# A minibinder against bacterial COQ7

Target, the bacterial ubiquinone biosynthesis protein COQ7: MNTATLKSASELPSHLAGEMRSNHAGETGAVWIYKGVLALSRDAEIRAFAGHHLETEQSHLGFFEDWLTSREKSLLLPLWRLSGFVLGAVSAIGGRNWVYGSIEAVETFVVKHYESQYAALEAYGDATLTAAIHRFCSDEADHRDEAGGEAKRQSVLLKAWCWVVGFGSEQAVKIARRI

Starting design, a 63-residue minibinder: VKYTEEERYRLEFERALAEFKANPTPENLKQAEKFYYDYLYYLYKNRPHGVVDFPEPIEELLA

## The site

The site combines the target's helical stretch from A127 to F136, nearby F63, and its N-terminal loop. Helix 2 of the binder lays Y37, L40, Y41 and Y44 across this surface, and the following loop adds V52 and F54. All structures and effects on binding described here are computed predictions, not laboratory measurements. Each mutant is built on, and compared with, the best design so far, called the working design.

## Helix 2 and its flanks

Y37D/D53K comes out far behind in the prediction. The binder's Y37 rests against target T130, A131 and H134, while its D53 only grazes M1 and N2. The mutant cannot be placed reliably on the target. Replacing a broad ring with a short, charged side chain plausibly costs packing, but the two mutations are not tested separately.

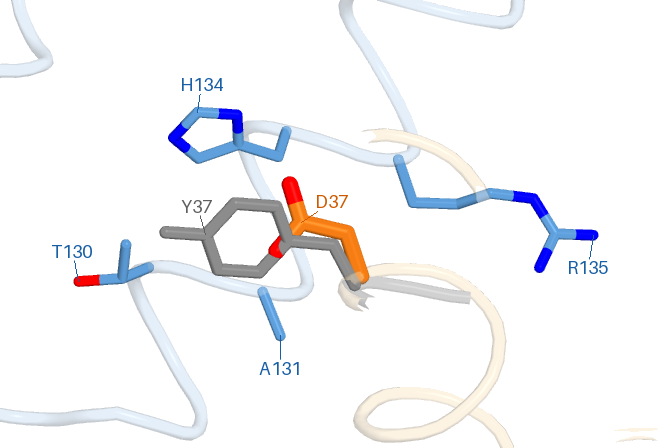
Y37D overlaid on the earlier pose near target T130, A131, H134 and R135, with the old side chain gray, the new one orange and target residues blue. The close-ups each come from a single predicted structure, whose polar contacts are dashed; the description keeps to bonds found in a majority of the models.

Y44W also falls far behind. The binder's Y44 fits among target L6, F63 and T128, and with tryptophan no convincing complex emerges. The larger ring may be hard to accommodate in this version of the binder.

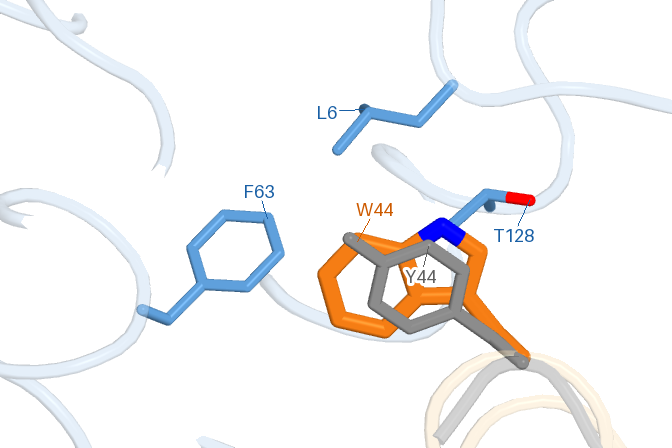
Y44W overlaid on the earlier pose, with target L6, F63 and T128.

The prediction puts G50T far behind. G50, in the binder's loop, has no consistent target contact, yet the mutant's placement becomes uncertain. Contacts do not explain this, though glycine may allow a backbone turn that a β-branched residue resists.

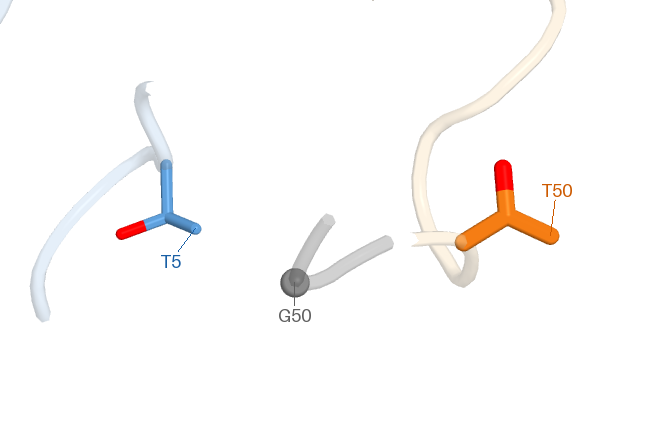
G50T overlaid on the earlier pose, near target T5.

K34R comes out about level, so it is not kept. The binder's lysine just brushes target S138. Arginine lies against S138 and forms a salt bridge with D142, but also approaches the target's positive R135, so attraction and repulsion may cancel.

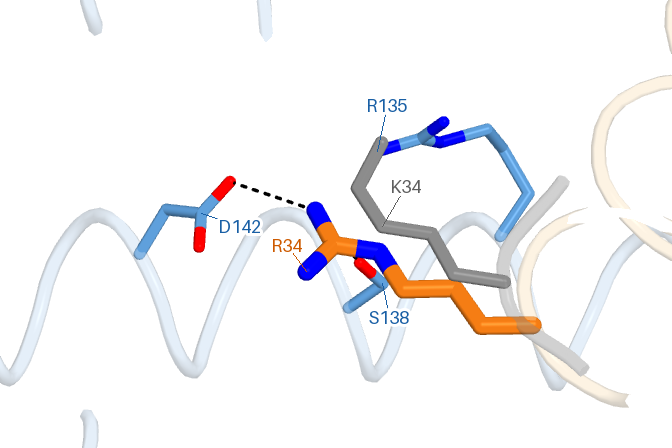
K34R beside target R135, S138 and D142.

Y41F ends up far behind in the prediction. The binder's Y41 sits among target F63, A132, R135 and F136, whereas the mutant has no dependable docking position. Only the hydroxyl is removed, which suggests that it matters, although the contacts show no hydrogen bond to explain why.

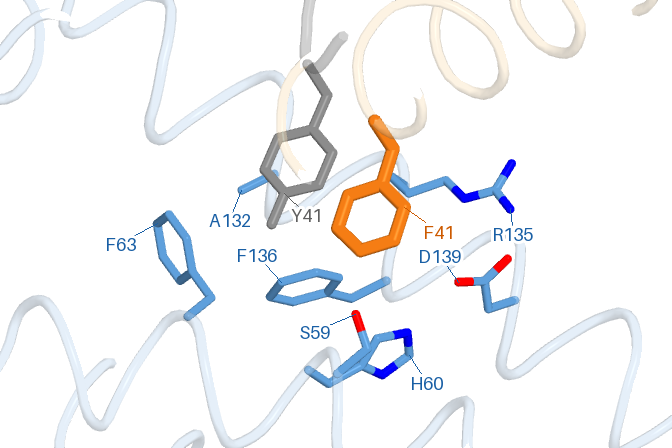
Y41F among target S59, H60, F63, A132, R135, F136 and D139.

With Y37N, the design drops far behind. The tyrosine's contacts with target T130, A131 and H134 give way to an uncertain complex. Asparagine is neutral, so lost ring surface is a likelier cause than charge.

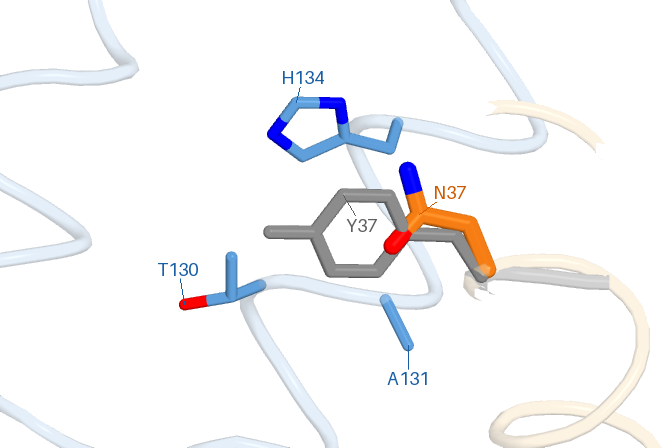
Y37N overlaid on the earlier pose, with target T130, A131 and H134.

Y37H/Y41I likewise comes out far behind. The two tyrosines cover much of the target helix from T130 to F136, along with F63, and without them no clear binding mode is predicted. Histidine is smaller and isoleucine lacks a flat aromatic face, so either could be responsible.

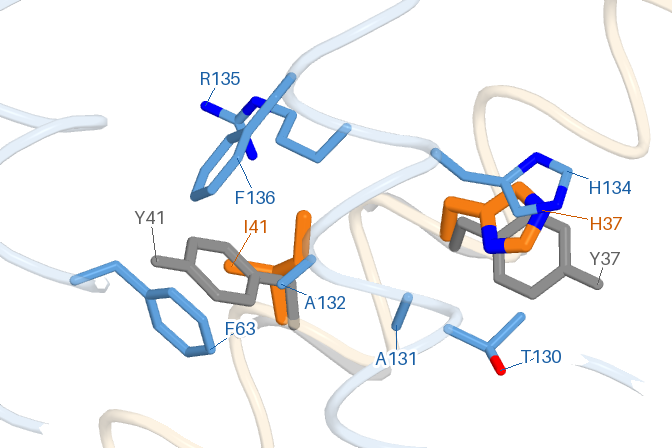
Y37H/Y41I overlaid on the earlier pose, with target F63, T130, A131, A132, H134, R135 and F136.

## The loop facing the target's N terminus

V52M lands far behind in the prediction. The binder's V52 nestles against target A4, while the methionine mutant finds no reliable position. A compact side chain may suit this spot better than a long, flexible one.

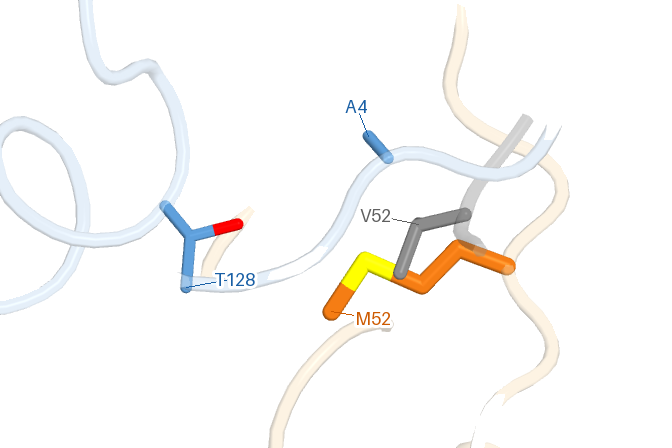
V52M near target A4 and T128.

F54Y comes out far ahead in the prediction and becomes the working design. The binder's F54 touches target A4 and A127. Tyrosine keeps both contacts, adds N2 and T128, and hydrogen-bonds to T128, while its backbone pairs with that of N2. The added hydroxyl probably gives the ring a polar anchor without sacrificing packing, which may help align the two loops.

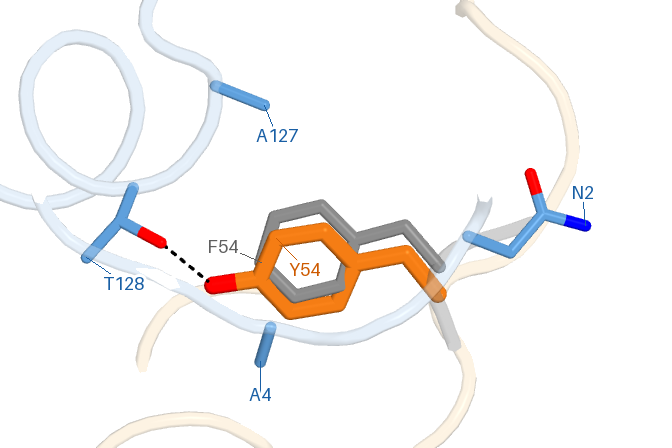
F54Y with target N2, A4, A127 and T128.

## Outlying positions and the helix 2 face

K2E falls far behind the new working design. Neither residue at binder position 2 makes a lasting target contact, yet the mutant docks differently. The charge reversal may act indirectly, but the contacts offer no explanation.

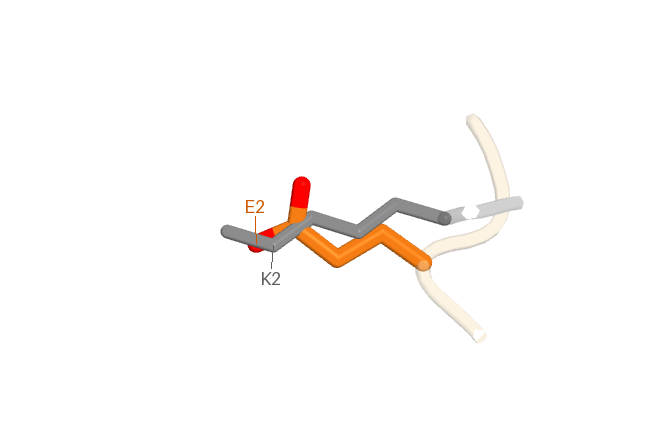
K2E with the old binder overlaid on the new pose and no target residue close enough to draw.

For D38P/D53G, the prediction is again far behind. The binder's D38 forms a salt bridge with target R135, and its D53 lightly touches N2 and T3. The mutant cannot be placed with confidence. Proline may disrupt helix 2 and glycine may loosen the loop, but their effects cannot be separated.

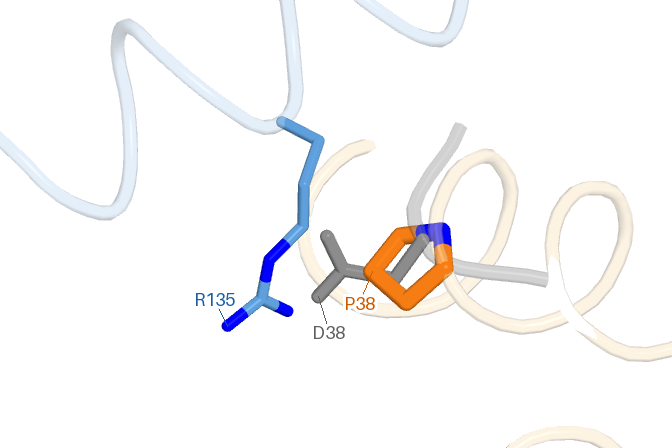
D38P overlaid on the earlier pose, beside target R135.

E33Y comes out far behind. E33, on binder helix 2, has no persistent partner on the target, so lost contacts do not explain why the mutant lacks a well-defined complex.

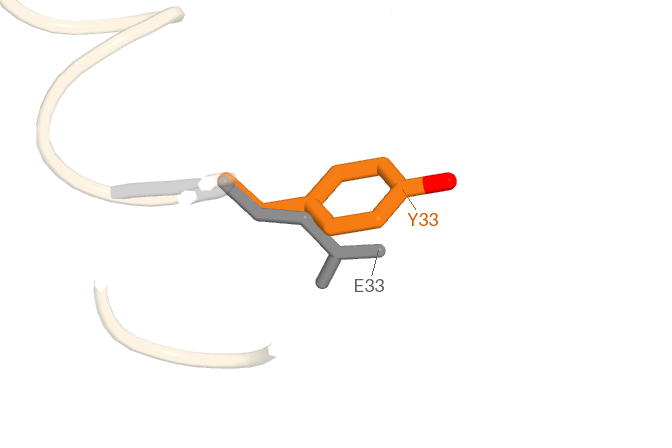
E33Y overlaid on the earlier pose, with no target residue close enough to draw.

L29E/Y44W finishes about level in the prediction and is not carried forward. Binder position 29 has no regular target contact before or after. The binder docks differently, however: position 44 leaves target L6, F63 and T128 for E45, A48, F49, E146 and E150. The tie therefore says little about how tryptophan fits the original site.

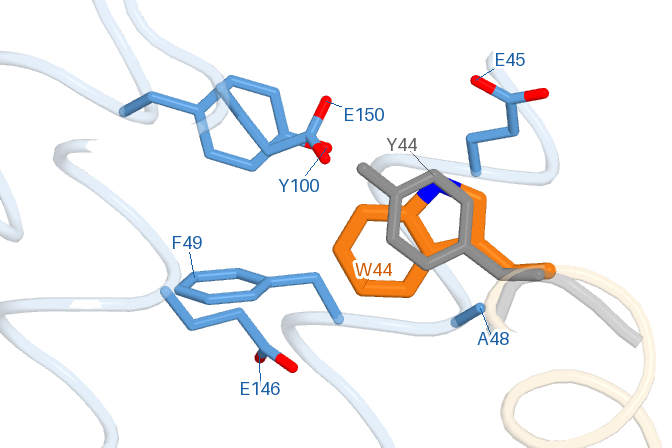
Y44W with the old binder overlaid on the new pose, among target E45, A48, F49, Y100, E146 and E150.

D38S/Y44W comes out ahead in the prediction, and both mutations join F54Y in the working design. The binder's S38 gives up the salt bridge and only skims target R135. Its W44 retains target L6 and T128, loses F63, and gains A4 and T5, so the broader ring covers more of the N-terminal loop.

Neither mutation can take the credit alone. Y44W falls far behind on the starting design and accompanies a different pose with F54Y and L29E, so its value appears to depend on context. Perhaps Y54 steadies the loop while S38 lets the helix adjust.

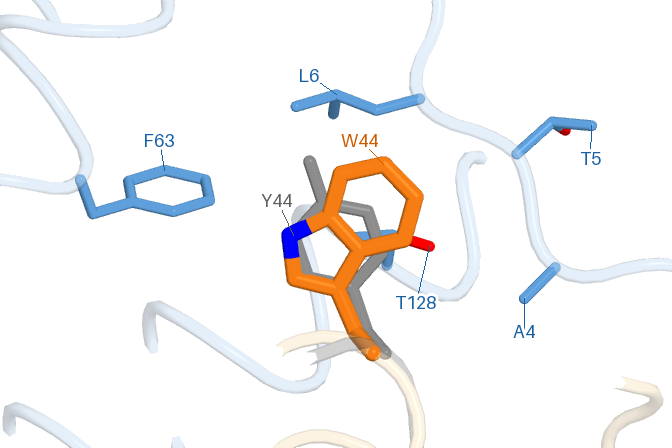
Y44W with target A4, T5, L6, F63 and T128.

Y9Q leaves the design far behind. On binder helix 1, both tyrosine and glutamine make only glancing contact with target R135. The losses occur elsewhere: binder L40, Y41 and W44 part from target A131, F63 and T5, respectively. Y9 may therefore help hold helix 2 in position.

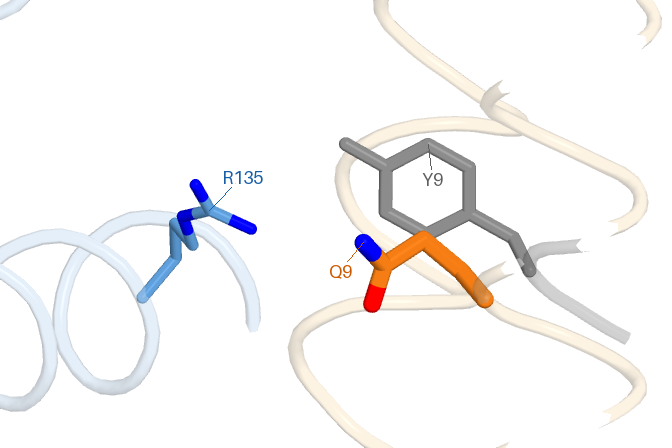
Y9Q near target R135.

Y37N/Y41W comes out far behind in the prediction. Before the change, binder Y37 meets target T130, A131 and H134, and binder Y41 meets F63, A131, A132, R135 and F136. Neither replacement keeps a stable contact, and binder K45 loses its hydrogen bond to target S59. Y37N alone falls far behind on the starting design, so the part played by W41 is unclear.

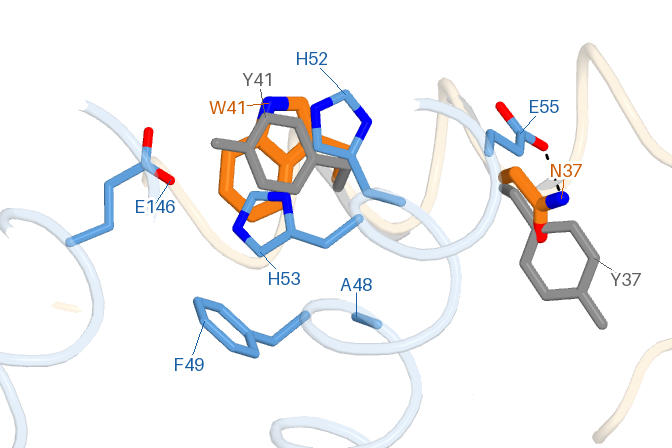
Y37N/Y41W with the old binder overlaid on the new pose, near target A48, F49, H52, H53, E55 and E146.

## The whole interface

The best design carries D38S/Y44W/F54Y and comes out far ahead of the start, with a confidently predicted interface.

Its sequence: VKYTEEERYRLEFERALAEFKANPTPENLKQAEKFYYSYLYYLWKNRPHGVVDYPEPIEELLA

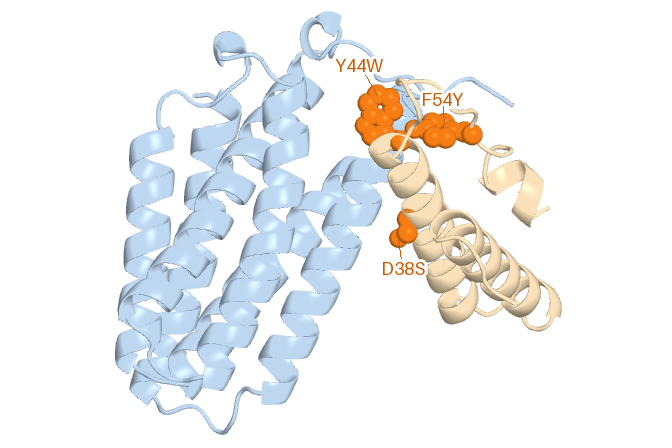
The whole final complex, with the target pale blue, the binder pale orange and the side chains of D38S/Y44W/F54Y as orange spheres.

The predictions favor an aromatic helix face against this target. Binder Y37 covers target T130, A131 and H134, binder L40 meets A131, and binder Y41 spans F63 and the helix around R135. Tyrosine is preferred at 37 and 41 among the residues tried. At 44, tryptophan is favored in the company of S38 and Y54. Around this core, binder K34 pairs with target D142 and binder K45 hydrogen-bonds to S59, while a salt bridge to R135 appears dispensable.

Along the target's N terminus, the predictions favor a hydrogen-bonded binder loop. Compact V52 pairs its backbone with target A4, and polar D53 bonds to target T3. Y54, the clearest single gain, pairs its backbone with target N2 and also hydrogen-bonds to T128.

The predictions argue against small polar residues at 37, phenylalanine at 41, methionine at 52 and probably proline within helix 2. They also favor keeping binder K2, Y9, E33 and G50, where the substitutions tried fall far behind despite little or no direct contact with the target.